The target was a DUF982 domain-containing protein from Phyllobacterium.

Target sequence (residues cited without a prefix): MDDLKFPNVPILGPRSGEHRLINSVNAALAFMLEHWLGETGPKRQIALDALESAIAGNVSAEDARTAFLYAADEAGILEPLDNRRAPA

Starting antibody Fv (heavy chain H: and light chain L:, each numbered sequentially): VH: QVQLVQSGAEVKKPGASVKVSCKASGYTFTSGYIHWVRQAPGQGLEWMGYISGHNGNTNYHQNFKDRVTMTRDTSISTAYMELSRLRSDDTAVYYCARPQFTSKFPFVFDPWGQGTTVTVSS VL: DIVMSQSPSSLSASVGDRVTITCKSSQSVYFSFLKRNDLAWYQQKPGKSPKLLIYWASTLQSGVPDRFSGSGSGTDFTLTISSLQPEDFATYYCQQDRSSYTFGQGTKLEIK

In silico complex, binder last:
Amino acid sequence: MDDLKFPNVPILGPRSGEHRLINSVNAALAFMLEHWLGETGPKRQIALDALESAIAGNVSAEDARTAFLYAADEAGILEPLDNRRAPA
Amino acid sequence: QVQLVQSGAEVKKPGASVKVSCKASGYTFTSGYIHWVRQAPGQGLEWMGYISGHNGNTNYHQNFKDRVTMTRDTSISTAYMELSRLRSDDTAVYYCARPQFTSKFPFVFDPWGQGTTVTVSS
Amino acid sequence: DIVMSQSPSSLSASVGDRVTITCKSSQSVYFSFLKRNDLAWYQQKPGKSPKLLIYWASTLQSGVPDRFSGSGSGTDFTLTISSLQPEDFATYYCQQDRSSYTFGQGTKLEIK
């Protein structure tokens, strides 16, 4: 099956000063398994499971993205999304 | 439709362990989570942790992580919470609960099990 | 963890009264990416498990009477019962789920 796309999620990358835009289930899962440097809390495992379930066809890409957003926010690596409101 | 049915009340002595069960129905158990929340008599609600029905991975609140063990048996859609080295202040009603997460649905607890009263007395 | 503080701890009211319960969080529970507050309200009657009333601060759960309403944003939230009914005497809890899961200490609503 093709990679499941979703709207951009801006996060801090694994190196200092690095920024990434994550826009798919496979990209989010790979990042969480290989590059997750943020604080760990209860939402990390929920997001991993939601991403895996989306690949299996049991959860929508939108729901997996939601789980990933909450995990990234909990870990302190979710960057502000203010480009939807045009700068002054 | 989603139901969580818990095991019956328990009376324990200090130092013992208790294992509470939570049988789930009305959804695919291996695609969801079971959370455990307790309530001491006359007190508020305290989140203890969760177990994934999918892979059995757990996350425990720091206050419990050295004494709690959560497991599951996917063949009977049942989650378990075991609390060891019981003290009198572990006397509480223990609830299992299921959150659901979607882009359009909250990460809140609905439904809850009926609760299991655990009394720890010497 | 985000600390949730409810006020008052208890209150007495009569059937037909308008009742207001507040909840304050130690950190904002507003999630800008989804433009929602991760704040829920539960009702618990003696001997029963909690029942979800409101999620996302102001959205009524299915089957909950419309005399219940929620408001607020960020750190300050209010549950209102517009005309108190006999079945509304219970303990009410707020809960955040933005970071971990924490509950307020509860507000006991008693019949006057």

Every structure and binding outcome here was computed, and none was measured.

The first variant was H:N57L/L:S99H/L:S100W. H:N57, in CDR-H2, lay against target Q45. In CDR-L3, L:S99 grazed K43 and E74, while L:S100 rested on P42 and hydrogen-bonded to E74 through its backbone. With these substitutions applied, predicted binding stayed about flat, and the starting design was kept. Leucine still met Q45 and tryptophan P42, but the E74 bond disappeared and histidine found no steady partner. The extra bulk apparently bought little.

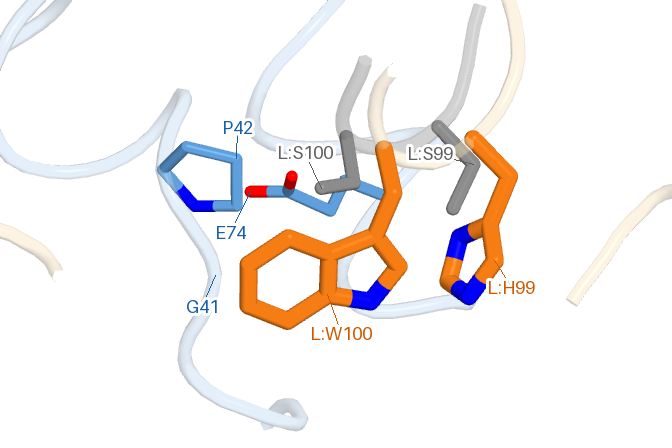
L:S100W and L:S99H are shown near target G41, P42 and E74, with old side chains gray, new ones orange and target residues blue. Dashes in these pictures mark polar contacts in a single prediction; the text counts only contacts that most of the models share.

H:Y50R/H:N59T changed two CDR-H2 residues that touched P42. H:Y50 also bonded to that proline's backbone and covered Q45 and I46. The prediction marked this as probably a worse binder. Both new residues reached only P42, and framework residue H:W47 lost its contact there. A flexible, charged arginine may be a poor replacement for a ring against this helix, though threonine could share the blame.

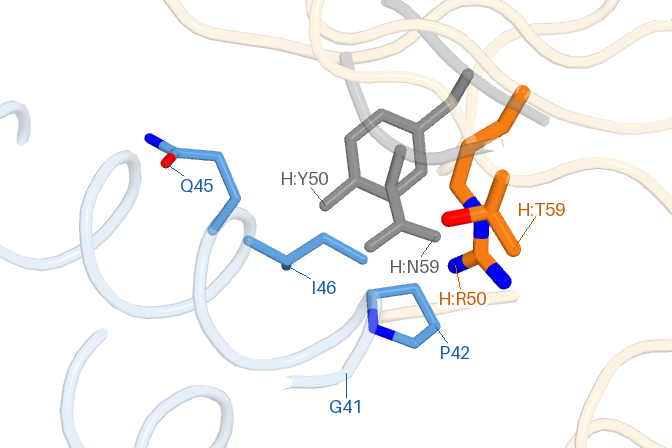
H:Y50R and H:N59T are shown with target G41, P42, Q45 and I46.

H:F101L/L:F31G replaced a CDR-H3 ring touching I46 and A50 and a CDR-L1 ring touching L69, Y70, D73 and L78. In terms of predicted binding, this was a large step backward from the best design so far. The complex could not be modelled reliably, leaving the new contacts unknown. Loss of nonpolar surface from both loops is a plausible cause.

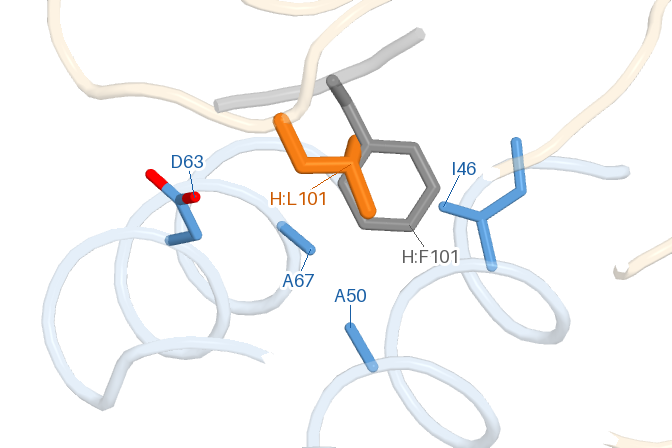
H:F101L is shown with target I46, A50, D63 and A67.

In H:Y33Q/L:L34F, the original CDR-H1 tyrosine lay against I46 and D49 and hydrogen-bonded to the latter, while the CDR-L1 leucine touched L69 and Y70. With the pair applied, predicted binding went down. Glutamine kept the I46 contact and the bond but no longer packed against D49, and phenylalanine added T66. The missing tyrosine ring seemed the likelier cost, since a hydrogen bond replaces only part of what tyrosine supplies.

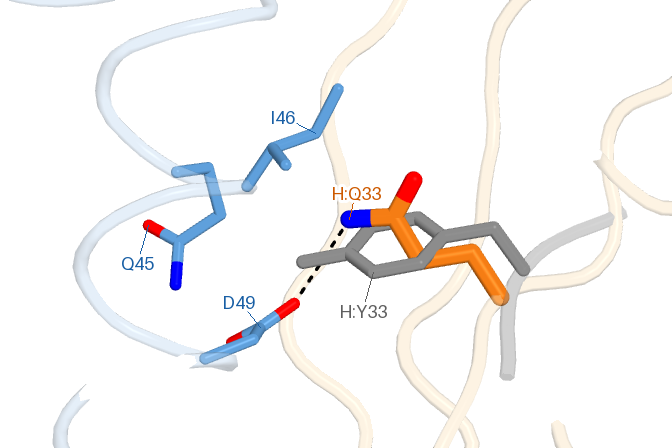
H:Y33Q is shown with target Q45, I46 and D49.

H:Y33K/L:R98Q removed the same tyrosine from I46 and D49, along with the CDR-L3 arginine that formed a salt bridge with D73. The computed verdict was a much worse binder. Lysine touched I46 but did not pair with D49, and glutamine only brushed K43 and D73. Losing polar anchors on both chains probably mattered. An opposite charge placed nearby does not guarantee a salt bridge.

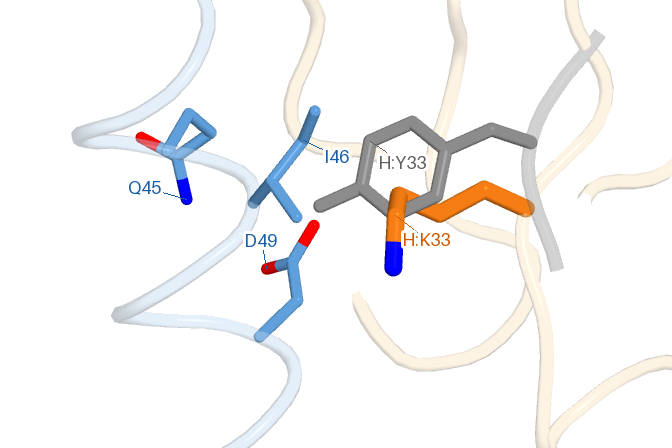
H:Y33K is shown beside target Q45, I46 and D49.

H:N55H/L:D38V altered a CDR-H2 residue bonded to D49 and a CDR-L1 residue that both touched and bonded to Y70. For predicted binding, it was neither a gain nor a loss. Histidine bonded to E52 instead, and valine stayed against Y70, which lost its bonds to both L:D38 and L:R36. The new contacts may have offset those losses.

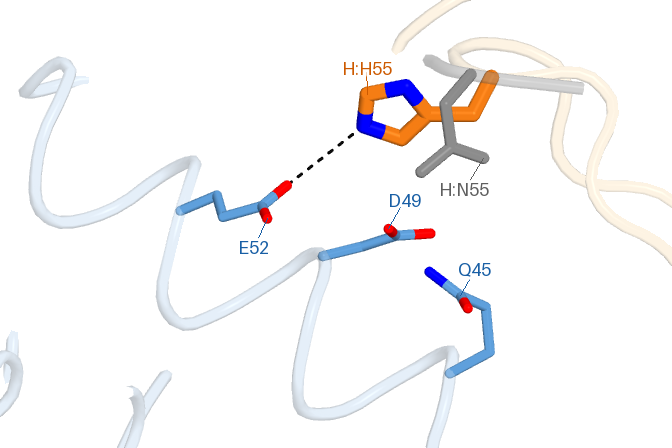
H:N55H is shown with target Q45, D49 and E52.

H:Y33A/L:R98A cut back the tyrosine on I46 and D49 and the arginine paired with D73. When both became alanine, predicted binding fell. H:A33 scarcely reached D49, and the salt bridge was gone. New contacts from H:S52 to Q45 and H:H54 to E52 apparently could not make up for the missing side chains.

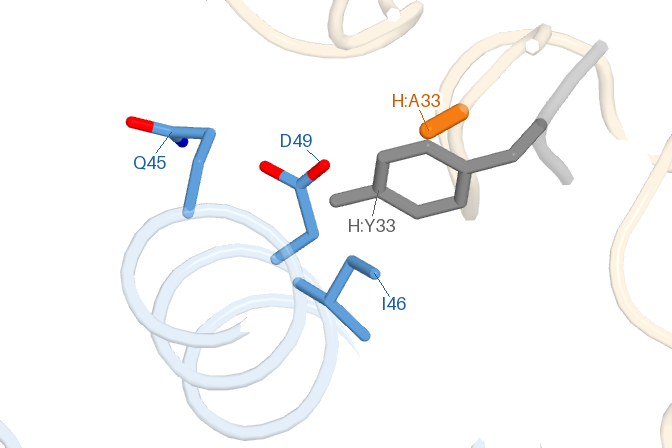
H:Y33A is shown near target Q45, I46 and D49.

L:L34F/L:S99G changed the leucine on L69 and Y70 and the serine at the edge of K43 and E74. It was probably a neutral change for modelled binding. Phenylalanine again added T66, glycine remained peripheral, and L:S100 lost its backbone bond to E74. The ring therefore seemed tolerated, which strengthened the suspicion that H:Y33Q had caused the earlier decline.

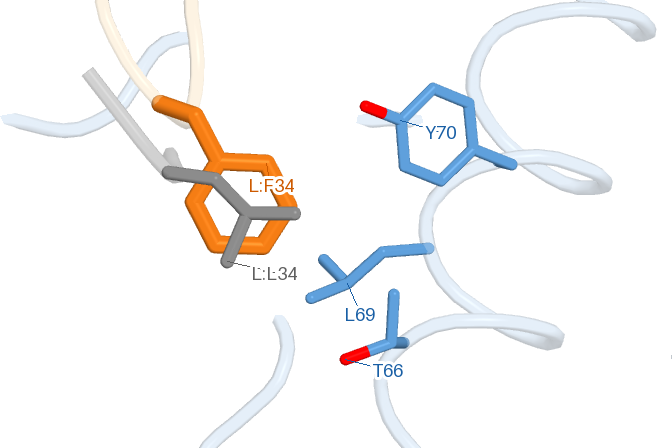
L:L34F is shown with target T66, L69 and Y70.

H:N59I/L:R36M put nonpolar residues in place of an asparagine on P42 and a CDR-L1 arginine bonded to Y70. In predicted binding, it fell behind the best design so far. Isoleucine kept P42, methionine made no lasting contact, and CDR-H3 lost some packing at E62 and D63. The missing Y70 bond is an incomplete explanation, because an earlier variant had lost it without a net penalty.

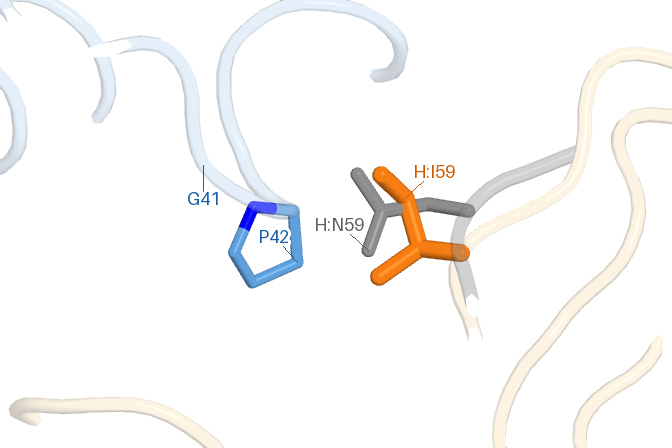
H:N59I is shown with target G41 and P42.

L:L34Y/L:R98W introduced aromatics where leucine had met L69 and Y70 and arginine had paired with D73. With these in place, predicted binding dropped sharply. No dependable model of the complex emerged to explain why. Tryptophan cannot form the salt bridge, but a poorly accommodated tyrosine could also have contributed.

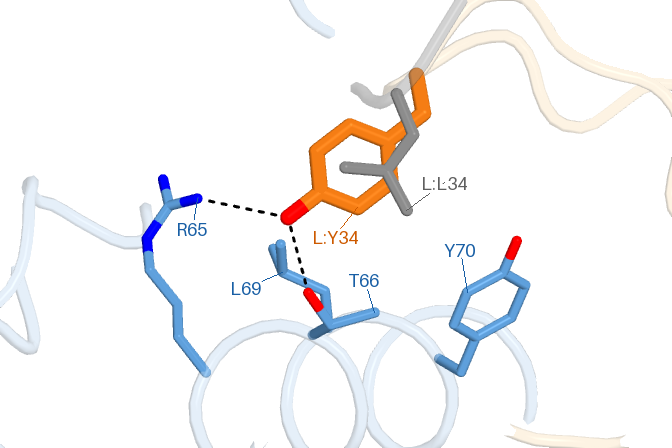
L:L34Y is shown with target R65, T66, L69 and Y70.

H:N55I/L:S100L replaced the asparagine bonded to D49 and the serine contacting P42 and E74. The prediction read as a probably neutral change. Neither new residue held a steady contact, and H:Y33 lost its D49 bond, while H:F107 gained K43 and I46. Both replaced side chains seemed dispensable, although the contacts did not fully explain the tolerance.

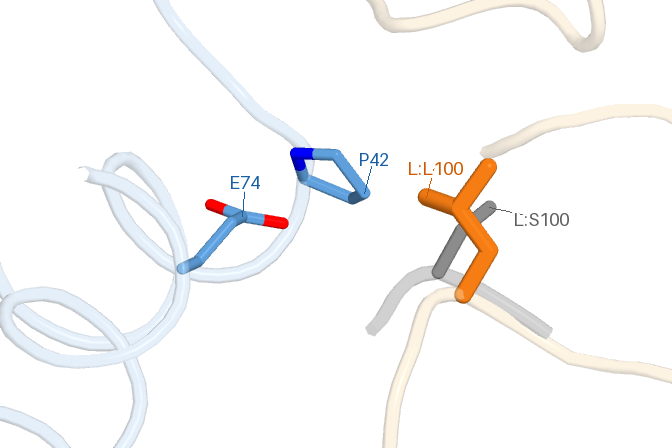
L:S100L is shown with target P42 and E74.

H:N57D/H:S103R/L:F31V spanned three loops. H:N57 touched Q45, H:S103 in CDR-H3 touched E62 and bonded to D63, and L:F31 covered L69, Y70, D73 and L78. In terms of predicted binding, the variant was a step backward. Aspartate kept Q45, but arginine found no stable partner despite the nearby acids, and valine only skimmed Y70 and D73. The lost D63 bonds and the smaller side chain at L:31 were both plausible causes.

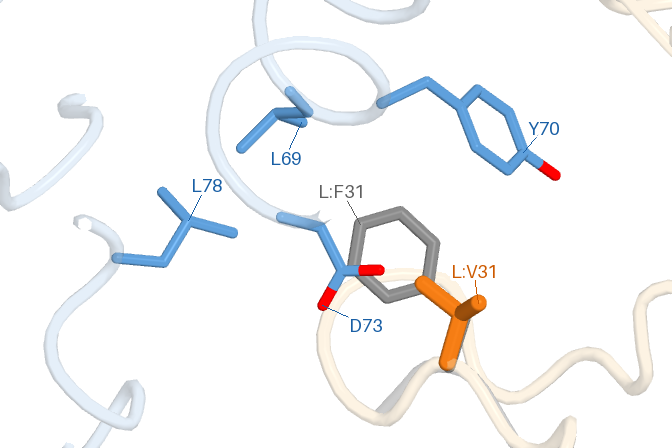
L:F31V is shown with target L69, Y70, D73 and L78.

H:Y50F/H:H54Y changed the tyrosine that covered P42, Q45 and I46 and bonded to the P42 backbone, plus a CDR-H2 histidine with no steady contact. With the pair applied, predicted binding went up, making this the best design so far. Phenylalanine kept the packing without the bond, and H:Y54 stayed unengaged. The ring at H:50 thus seemed more important than its hydroxyl, but the contacts did not explain the gain or show which substitution produced it.

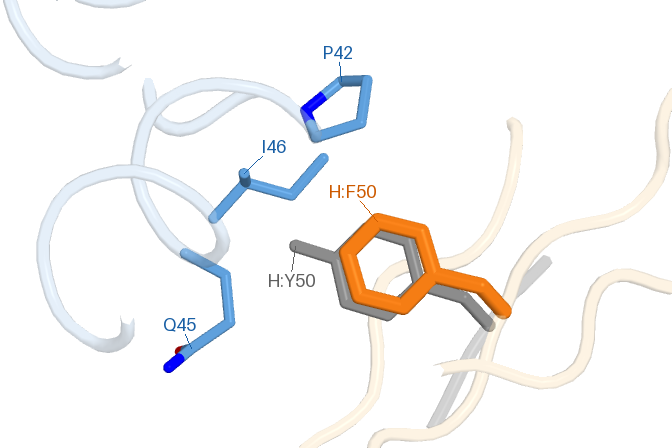
H:Y50F is shown with target P42, Q45 and I46.

On that background came H:S52N/L:L34F. The CDR-H2 serine had only grazed D49, and the leucine lay on L69 and Y70. Computed to be a better binder, this variant was carried forward. Asparagine bonded to D49, as H:N57 now did too, and phenylalanine added T66, although L:D38 let go of Y70 and H:N59 lost a bond to the G41 backbone. Since L:L34F had brought no gain in other pairings, the richer bonding around D49 was the likelier cause, though it was not isolated.

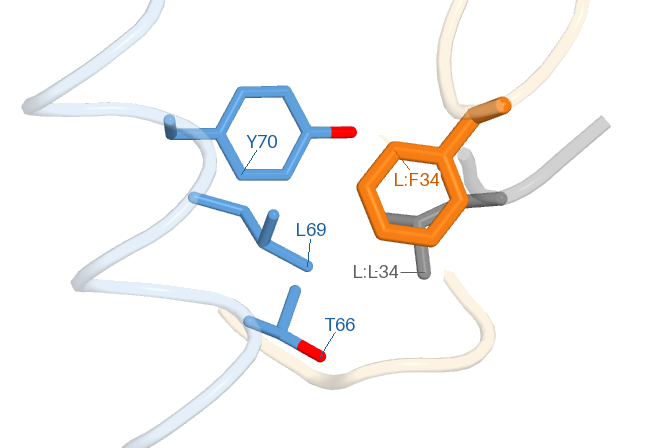
L:L34F is shown beside target T66, L69 and Y70.

H:Y33W/H:N57Y/L:S100T altered the tyrosine on I46 and D49, the asparagine now linking Q45 and D49, and the serine at P42 and E74. In predicted binding, it was a large retreat from the best design so far. Tryptophan and threonine preserved their predecessors' contacts, while H:Y57 kept Q45 but lost the D49 bond. Larger rings may have crowded this polar site, but the contacts alone did not account for so steep a fall.

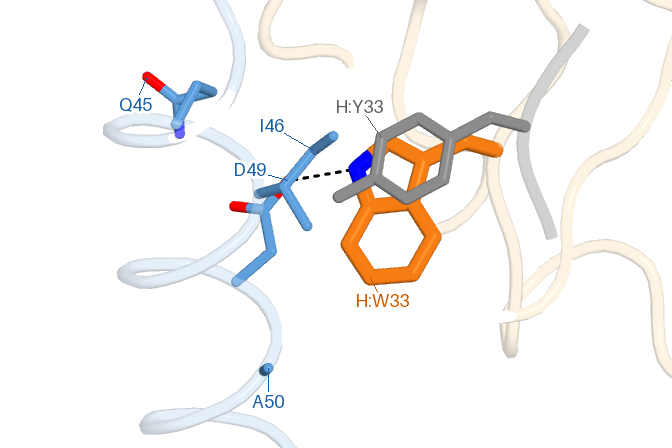
H:Y33W is shown with target Q45, I46, D49 and A50.

H:N55H/H:S103Y replaced an asparagine bonded to D49 and a serine that by now only brushed D63. With both applied, predicted binding held about level, and neither was kept. Histidine lay on D49 and bonded to S53, while tyrosine reached target I46, D49, A50 and V59. The wider contact may merely have balanced the lost bond or the cost of rearranging the loop.

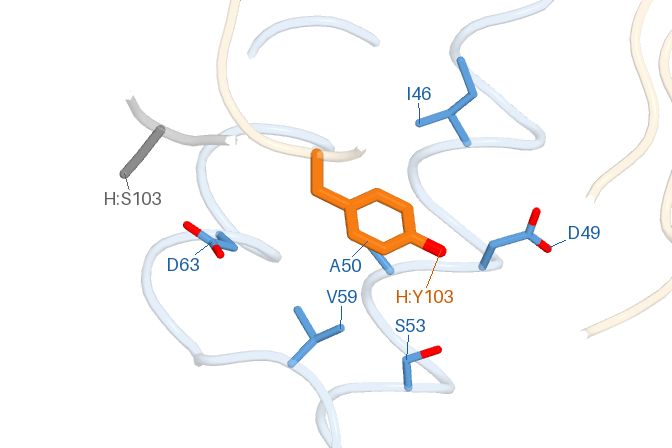
H:S103Y is shown, with the old binder laid onto the new pose, near target I46, D49, A50, S53, V59 and D63.

H:T58I/L:S100T changed a CDR-H2 threonine at the fringe of Q45 and the serine at P42 and E74. The computed assessment was a probably neutral change, so the pair was left behind. Isoleucine remained marginal and threonine reproduced the serine's contacts, while L:R36 regained its Y70 bond. Presumably neither side chain buried much new surface.

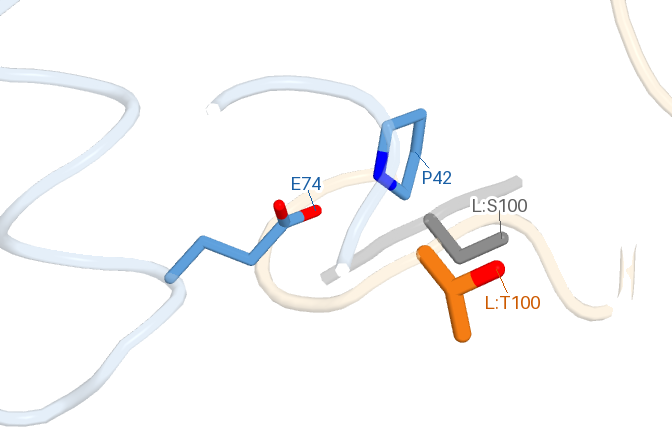
L:S100T is shown with target P42 and E74.

H:N59V/H:P99Y/H:S103H replaced the asparagine on P42, a CDR-H3 proline without steady contact, and the serine grazing D63. In terms of predicted binding, it improved on the best design so far and was kept. Valine covered both P42 and Q45, and tyrosine lightly touched K43 and I46. Histidine packed against and bonded to E62, with its backbone bonded to D63. Elsewhere, H:F101 regained I46 and L:D38 regained Y70. Better seating of CDR-H3 may have helped, but no single substitution could be credited.

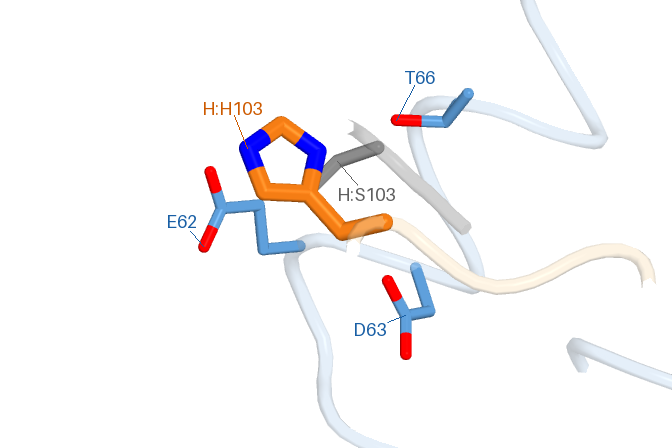
H:S103H is shown with target E62, D63 and T66.

That variant was the best overall, carrying H:Y50F/H:S52N/H:H54Y/H:N59V/H:P99Y/H:S103H/L:L34F. It was predicted to bind far better than the starting design, with a confidently modelled interface.

Final sequence: VH: QVQLVQSGAEVKKPGASVKVSCKASGYTFTSGYIHWVRQAPGQGLEWMGFINGYNGNTVYHQNFKDRVTMTRDTSISTAYMELSRLRSDDTAVYYCARYQFTHKFPFVFDPWGQGTTVTVSS VL: DIVMSQSPSSLSASVGDRVTITCKSSQSVYFSFFKRNDLAWYQQKPGKSPKLLIYWASTLQSGVPDRFSGSGSGTDFTLTISSLQPEDFATYYCQQDRSSYTFGQGTKLEIK

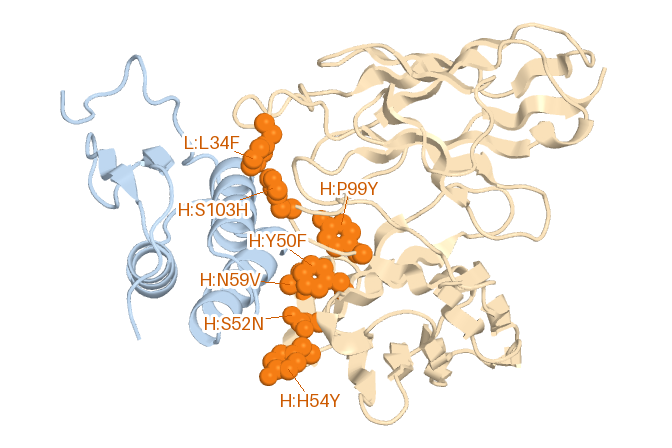
The whole final complex is shown with the target pale blue, the binder pale orange and side chains that differ from the start as orange spheres.

The predictions favored aromatic cover over two helical patches of the target. At P42, Q45 and I46, this came from H:F50 and H:Y33, supported by H:W47, L:Y101 and the small nonpolar H:V59. Around T66, L69 and Y70, it came from L:F31, L:F33, L:F34 and H:F107, with H:F101 bridging the patches. They also favored well-placed partners for the target's charges: neutral hydrogen-bond donors H:Y33, H:N52, H:N55 and H:N57 around D49, H:H103 at E62 and D63, L:R98 opposite D73, and L:D97 opposite K43.

Every variant that replaced H:Y33 or L:R98, shrank L:F31, or removed the ring at H:50 or H:101 was predicted to bind worse, as was the one replacing L:R36. Those changes are best avoided, although each came with other substitutions. Positive charges introduced near the acids, at H:33 and H:103, formed no salt bridges. H:55, L:99 and L:100 accepted varied side chains, but extra bulk there brought no predicted gain.